# Designing a minibinder against a DUF2087 domain-containing protein

The site on this DUF2087 domain-containing protein from Microbacteriaceae poses a problem of mixed chemistry: its helices present aliphatic and aromatic side chains alongside arginines, while an adjoining loop carries a glutamate and exposed backbone groups. A binder has to accommodate both kinds of surface. All structures and binding changes described here are computed predictions, not experimental observations.

Target sequence: MAIAWRNIVAMLANPDLRTAYAEVILAEHAATPLTDAQRATALVKLERSGILIRNDEGDLAVDSESLRVLLAEPADRPSREGFRRFLRADGRIDRFPATRDERLAFLEWLTAQAFVPGEVLVEKQVNQRLSSLSDDVALVRRSLIDHGLLERAPDGGSYWLPAK

Starting binder, 65 residues: SIDELKRRLRRLARYASSKRRSALDLFLDVLDEIVRMNGDPDVREAVRDALEILIAKAERLRRRR

Predicted starting complex, target first:
């Protein structure tokens, strides 16, 4: 039922999602660049996120109440776009967030960028993944392990994402 | 500017039903909060792009009336 600020940001970042949303909110879909397949996919994603809901007639519509609830929330929660202030123009880490909670959220976001669940990697592969994110790969790798976001075998031979 | 795009969109949306105008006004408030939360130029550009799509749809809605 409740949507998050990150759901709105994700929609804005995706041309298919924001176009499909505009079709629904204004009830106007003619002359749009979306194919029928793209529209169907976008609408499923918007419904799953809660941005669109089915009304009593079964039609997708904007949920005004969820927008009101979102606007009533504090707007200080970490977001993907908010984390970019900790990055340089080239996308590498400029600095880590100062607070413990924000640092953990930032590192979680980075982990999702670099790794896929189910992989088992050696240190060289981990370093290769992290090298696009930082000039100090060892610091970032250690930070991920220290925060429990990456696990390492006792012999140091392999790394993986912890199970959720 | 984003403010200019919002003003243009509100003018064009006068041709939409009152329920749709209300939902749109709430969404525009959400966009304002996203811009306020984020100083990132990429975020501001995404908001601008969304407003331009909405304006194009609102213009087409007006012409159908």
């Amino acid at each position: 039922m409740a949507i998050a600020w990150r759901n709105i940001v994700a929609m804005l970042a995706n041309p298919d999602l924001r176009t499909a949303y505009a079709e629904v909110i204004l009830a106007e879909h003619a002359a749009t660049p979306l194919t029928d397949a793209q529209r169907a996919t976008a609408l499923v994603k918007l419904e799953r996120s809660g941005i669109l809901i089915r009304n009593d007639e079964g039609d997708l519509a904007v949920d005004s109440e969820s927008l009101r609830v979102l606007l009533a929330e504090p707007a200080d929660r970490p977001s993907r776009e908010g984390f970019r202030r900790f990055l340089r123009a080239d996308g590498r880490i400029d600095r880590f967030p100062a607070t413990r909670d924000e640092r953990l959220a930032f590192l979680e976001w980075l982990t999702a960028q670099a790794f896929v669940p189910g992989e088992v990697l050696v240190e060289k592969q981990v370093n290769q993944r992290l090298s696009s994110l930082s000039d100090d790969v060892a610091l970032v790798r250690r930070s991920l392990i220290d925060h429990g976001l990456l696990e390492r075998a006792p012999d140091g031979g392999s790394y993986w994402l912890p199970a959720k | 500017s984003i403010d200019e795009l919002k003003r243009r969109l509100r003018r064009l949306a006068r041709y939409a039903s009152s329920k749709r105008r209300s939902a749109l006004d709430l969404f525009l408030d959400v966009l304002d909060e996203i811009v306020r939360m984020n100083g990132d130029p990429d975020v501001r550009e995404a908001v601008r792009d969304a407003l331009e799509i909405l304006i194009a749809k609102a213009e087409r809605l007006r012409r159908r009336r």

The binder's helix 2 runs from target I25 to target W5, and its helix 3 runs past target L12 and R18 to the loop around E28. Each trial alters the template, meaning the best design so far, which is initially the starting binder. All changes are in the binder.

## Trial 1: L24Y

With L24Y in place, predicted binding to the target is far weaker than for the template. Binder L24, in helix 2, rests against target I25, whereas the tyrosine variant cannot be placed reliably on the target. The larger, rigid ring may not fit where leucine does. The change is dropped.

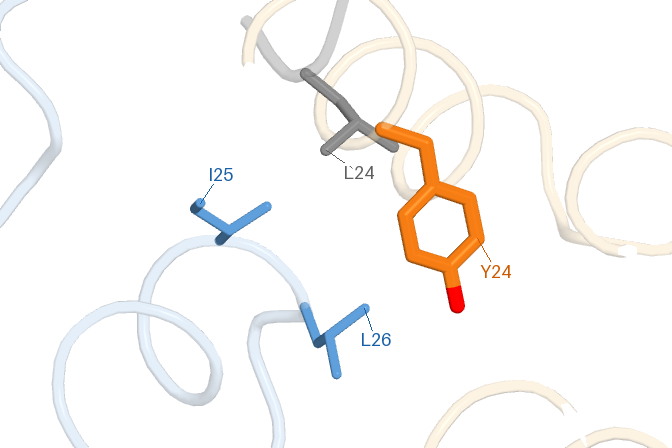
L24Y beside target I25 and L26, with the old side chain in gray, the new one in orange and target residues in blue. Each close-up shows one of several predicted models, with close polar atoms joined by dashes; the text follows the consensus of the predictions, so the two can differ.

## Trial 2: I34M

What I34M produces is much weaker predicted binding. In helix 2, isoleucine touches target W5, I8 and V9. Methionine keeps these and reaches target L12, but binder D49 and I53 lose their packing against target R18 and T19, respectively. The longer chain may disturb how helix 3 sits, and the template keeps I34.

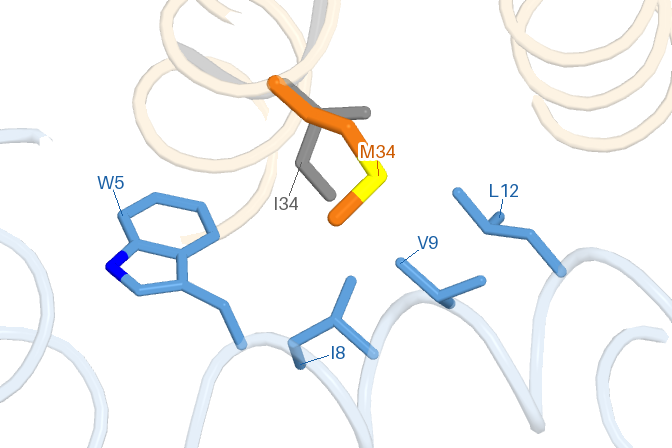
I34M among target W5, I8, V9 and L12.

## Trial 3: L24I/F27E/L54A

In the L24I/F27E/L54A variant, the modelled association with the target is far weaker than in the template. Binder L24 originally meets target I25, F27 meets target M11 and Y21, and L54 in helix 3 meets target A22 and L26. The variant has no dependable bound arrangement and is discarded. Burying a charge and shortening a nonpolar side chain are both plausible costs, but the changes cannot be separated.

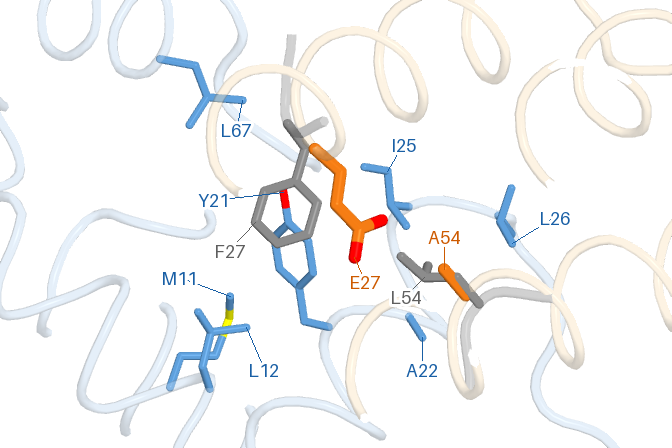
F27E and L54A, overlaid on the earlier design's pose, near target M11, Y21, A22 and L26.

## Trial 4: V30A

V30A in the binder is expected to lower affinity sharply. This helix 2 valine nestles among target W5, I8, L67, L70 and L71, and with alanine no convincing complex emerges. Removing the valine's methyl groups probably leaves a hydrophobic hollow underfilled. V30 stays.

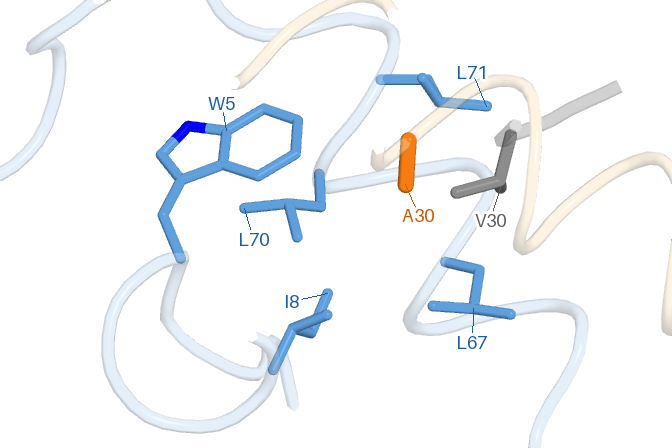
V30A surrounded by target W5, I8, L67, L70 and L71.

## Trial 5: F27M/N38D/K57L

Engineered into the template, F27M/N38D/K57L roughly preserves predicted binding. Binder M27 keeps target Y21 but exchanges M11 for I25. In a binder loop, D38 reaches target R80, where asparagine had no lasting partner. L57 in helix 3 gives up lysine's hydrogen bond to the target A30 backbone and packs more broadly, from target A22 to A30.

Elsewhere, binder R60 gains a hydrogen bond to the target H29 backbone, while binder A23 loses target I25 and binder V30 loses target I8 and L70. Gains and losses may cancel, and the template is unchanged.

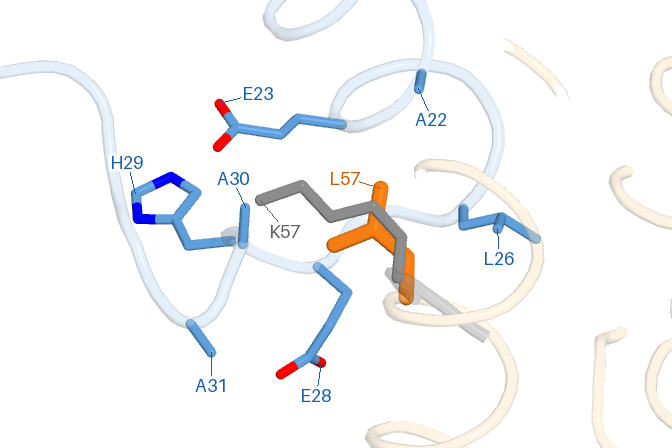
K57L with target A22, E23, L26 and E28 through A31.

## Trial 6: V30A/M37W/V43T

V30A/M37W/V43T is predicted to render the binder far less potent at binding than the template. Binder M37 in helix 2 originally touches target W5 and A75, while V43 in helix 3 has no steady partner. The variant finds no reliable placement and is dropped. V30A is very costly alone and could account for this, leaving the effects of its companions unknown.

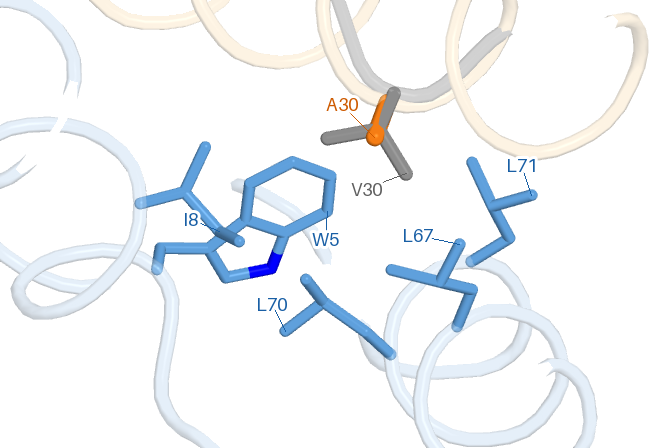
V30A, overlaid on the earlier design's pose, with target W5, I8, L67, L70 and L71.

## Trial 7: K57L

With K57L in place, predicted binding is stronger than for the template. Lysine lies against target L26 and E28 and hydrogen-bonds to the A30 backbone. Leucine forfeits that bond but adds packing with target A22, E23, H29 and A30. Binder F27 also reaches target I25 and binder R60 bonds to the target H29 backbone, although binder A23 and V30 lose target I25 and L70, respectively.

A branched nonpolar side chain seems to suit this junction of helix and loop, which suggests that the accompanying changes in trial 5 offset its benefit. K57L is carried forward into the template.

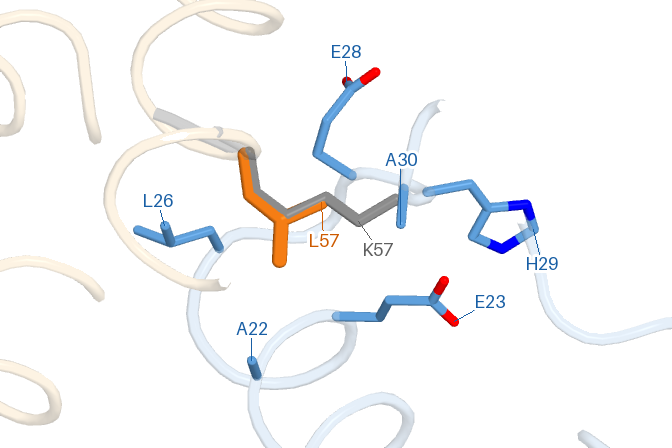
K57L, with the old binder overlaid on the new pose, beside target A22, E23, L26, E28, H29 and A30.

## Trial 8: L26E

What L26E produces is much weaker computed binding. The binder's L26, in helix 2, lies against target S64, L67 and R68. Glutamate keeps S64 and forms a salt bridge with R68 but loses L67, and binder A23 parts from target V62. The ion pair apparently cannot repay the lost nonpolar packing, so leucine remains.

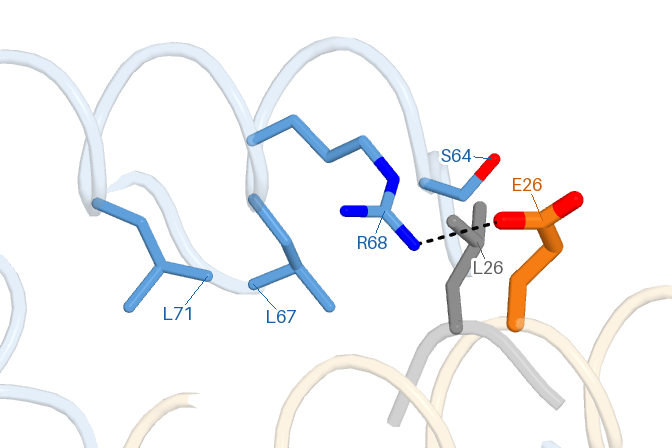
Binder L26E facing target S64, L67, R68 and L71.

## Trial 9: L24Y

In the L24Y variant, now built on K57L, modelled binding is weaker than in the template. Tyrosine retains leucine's contact with target I25 and adds target L26. These contacts do not explain the decline, though an awkward fit of the ring remains possible. The change is not kept.

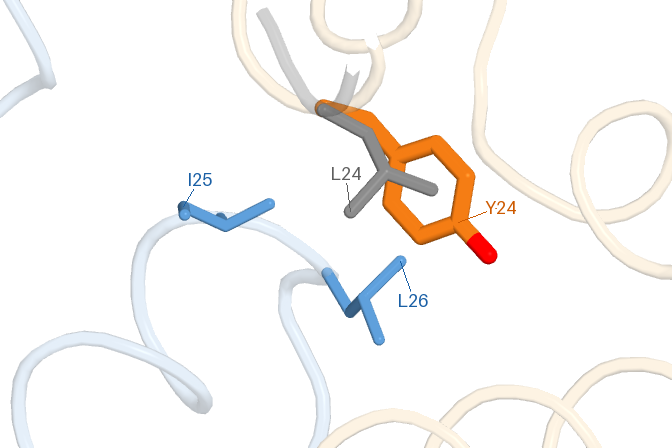
L24Y, with the old binder overlaid on the new pose, next to target I25 and L26.

## Trial 10: D32E

D32E in the binder is expected to leave affinity essentially intact. Neither acid at this helix 2 position makes a persistent contact with the target, so lengthening the side chain while keeping its charge probably alters little. The template retains D32.

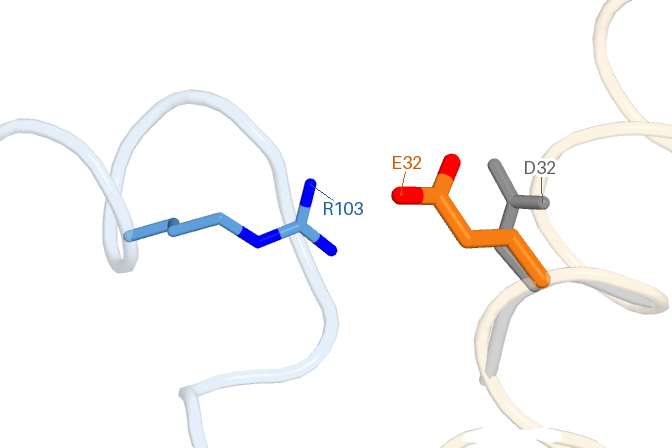
D32E, with the old binder overlaid on the new pose, and target R103.

## Trial 11: E33K

Engineered into the template, E33K leaves predicted binding about the same. Both side chains lean on target W5 from helix 2, and lysine adds hydrogen bonds to the backbone of target L70, L71 and E73. These may do little more than replace bonds to water. The change is not adopted.

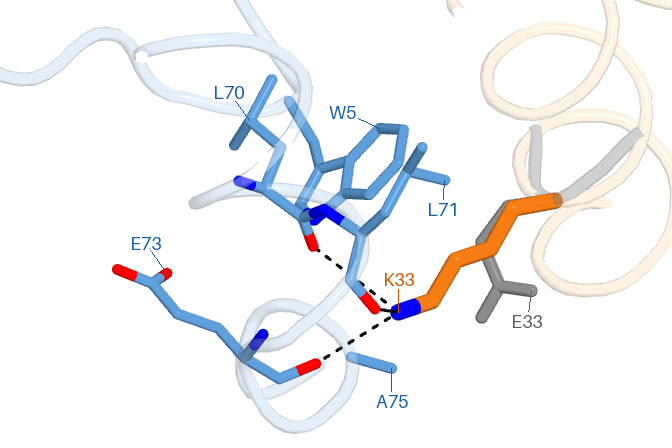
E33K, with the old binder overlaid on the new pose, near target W5, L70, L71 and E73.

## Trial 12: F27M/D32E/E33A

F27M/D32E/E33A is predicted to make the binder less potent at binding than the template. Binder M27 holds target Y21 and I25 but loses phenylalanine's contact with M11. Binder E32 stays off the interface, and A33 still touches target W5. As D32E is neutral alone, suspicion falls on the lost ring or the shortened residue 33, without isolating either. None is kept.

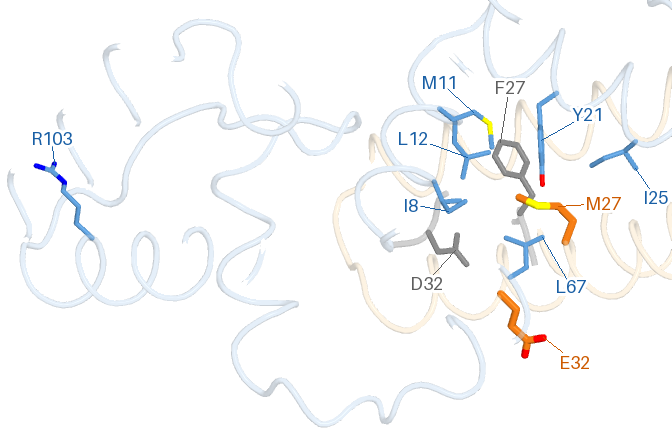
F27M and D32E with target residues including M11, Y21, I25 and R103.

## Trial 13: L24G

With L24G in place, computed binding is far weaker than for the template, and no well-defined complex appears. Glycine removes the side chain that covers target I25 and may also destabilize helix 2. Together with the tyrosine trials, this suggests a need for intermediate bulk. L24 stays.

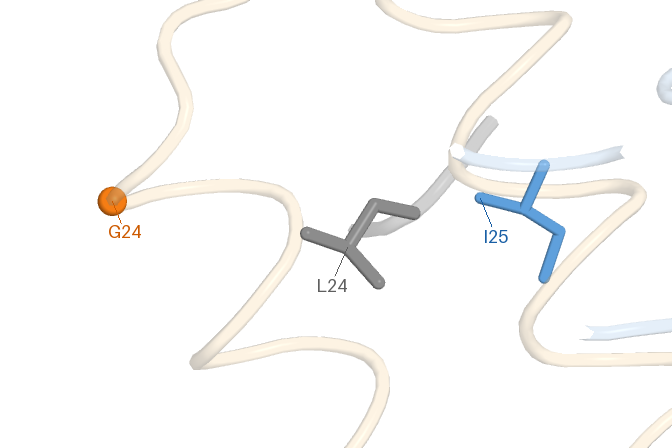
L24G, overlaid on the earlier design's pose, beside target I25.

## Trial 14: R20E/D29E/A46N

What R20E/D29E/A46N produces is tighter predicted binding. In helix 2, binder E20 keeps target L26 but loses arginine's contact with target A27 and its hydrogen bond to the V24 backbone. Binder E29 touches target L71 just as aspartate does. In helix 3, N46 preserves alanine's contact with target L12 and adds a hydrogen bond to target R18.

That bond is a plausible contributor, but no change is tested alone, so the credit belongs to the set. All three join K57L in the template.

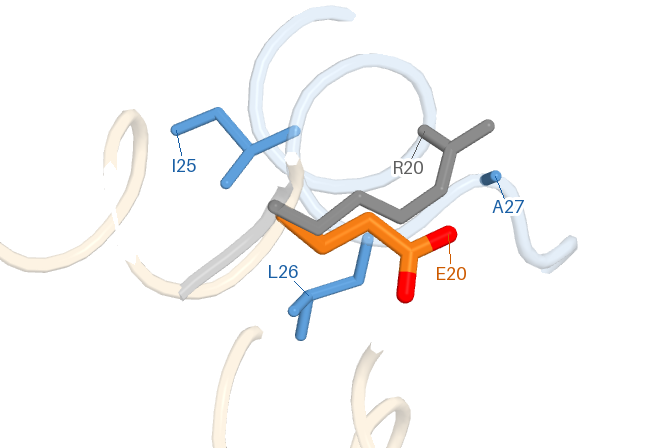
R20E, with the old binder overlaid on the new pose, near target I25, L26 and A27.

## Trial 15: L24F

In the L24F variant, the modelled hold on the target is far weaker than in the template. Phenylalanine loses target I25 without finding another stable partner, and the binder shifts position. Since this ring lacks a hydroxyl, aromatic size or shape is the likelier problem shared with tyrosine. The change is discarded.

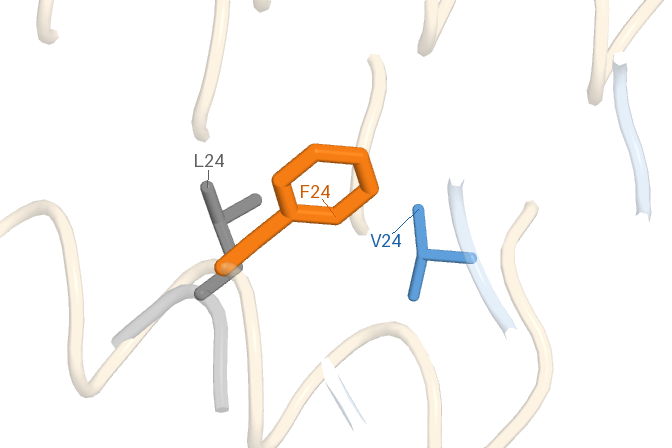
Binder L24F, with the old binder overlaid on the new pose, and target V24.

## Trial 16: L31I/L57Q/A58N

L31I/L57Q/A58N is expected to lower affinity greatly. In the template, L31 in helix 2 meets target L12, L57 spans target A22, E23 and the E28 loop, and A58 only grazes target L26. The variant has no trustworthy bound position and is dropped. Added polarity in helix 3 may be responsible, but so may the altered branching at binder position 31.

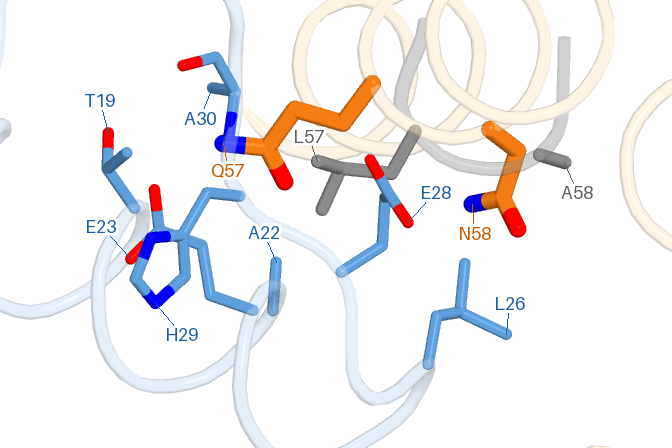
L57Q and A58N, overlaid on the earlier design's pose, near target A22, E23, L26 and E28 through A30.

## Trial 17: M37R

Engineered into the template, M37R roughly preserves computed binding. Arginine lies against target W5 as methionine does, suggesting that either long side chain can cover this part of the tryptophan. The template keeps M37.

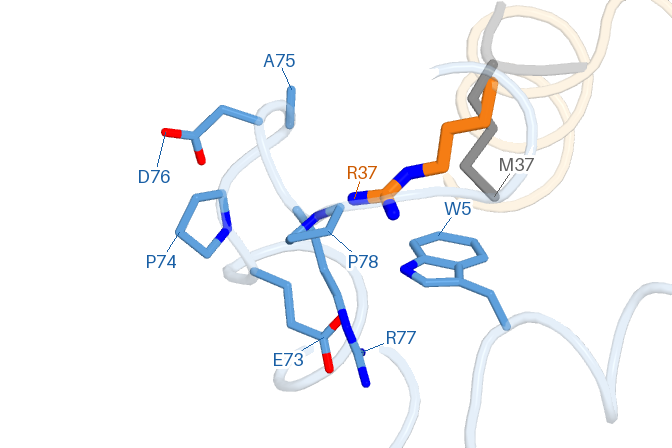
M37R with target W5 and the stretch from E73 to P78.

## Trial 18: A50S/L57R/R64K

A50S/L57R/R64K is predicted to render the binder less potent at binding than the template. All lie in helix 3. S50, like alanine, only brushes target L12 and R18. R57 trades packing on target H29 and A30 for contact with target L26 and hydrogen bonds to the backbone of L26, E28 and A30. K64 loses arginine's salt bridge with target E28.

Binder R60 also loses its bond to target H29 and its contact with A31. New contacts from binder E20, V30 and N46 to target A27, I8 and A13, respectively, apparently fail to offset the altered grip on the loop. The set is not kept.

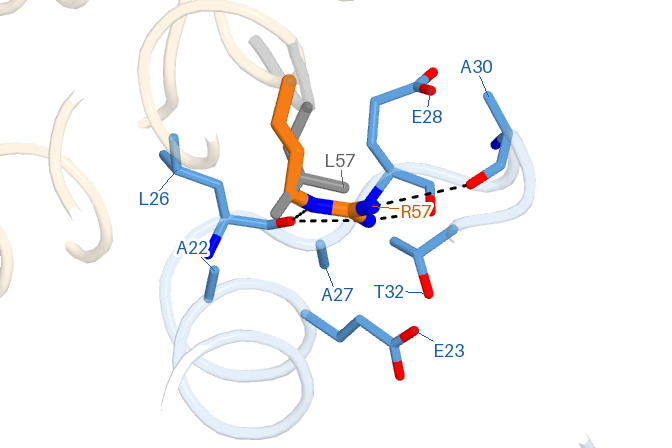
L57R with target residues including A22, E23, L26, E28 and A30.

## Trial 19: D49Y

With D49Y in place, predicted binding is about the same as for the template. This helix 3 aspartate packs against target R18 and forms a salt bridge with it, while tyrosine keeps only the packing. The ring may compensate, or the ion pair may contribute little. D49 remains.

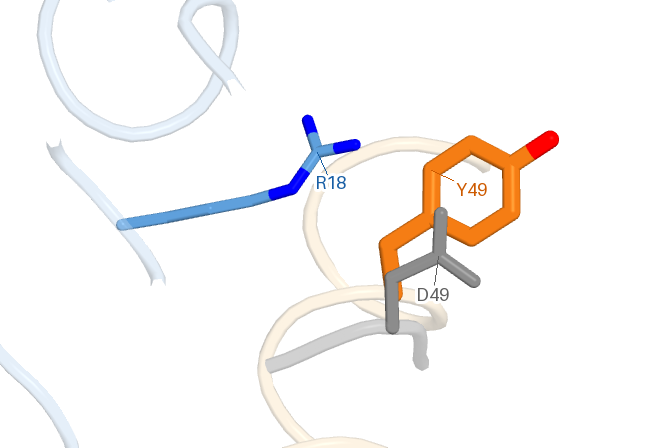
D49Y beside target R18.

## The final design: R20E/D29E/A46N/K57L

The best design overall is the template from trial 14. It is predicted to bind more strongly than the starting binder, and its interface is modelled with confidence.

Final sequence: SIDELKRRLRRLARYASSKERSALDLFLEVLDEIVRMNGDPDVRENVRDALEILIALAERLRRRR

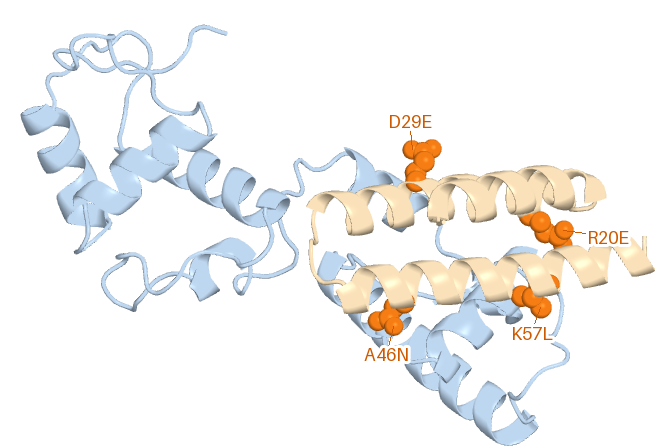
The whole final complex, with the target in pale blue, the binder in pale orange and side chains that differ from the start as orange spheres.

## What this target wants from a binder

The predictions favor closely fitted aliphatic side chains along helix 2: binder L24 against target I25, binder L26 beside target S64 and R68, and binder V30 and I34 around target W5. Binder F27, L31 and L54 extend this nonpolar face, although they are changed only in combinations.

On helix 3, the predictions favor leucine over lysine at binder position 57, with R60 and R64 nearby forming salt bridges to target E28. Binder N46, which bonds to target R18, is favored as a set with E20 and E29. Binder positions 32, 33, 37 and 49 tolerate the single changes tried.

The binder changes to avoid, on these predictions, are aromatic rings or glycine at 24, glutamate at 26, alanine at 30 and methionine at 34. Polar replacements at 57 also look doubtful. Across the site, an added hydrogen bond or salt bridge appears to be a poor exchange for well-fitted nonpolar packing.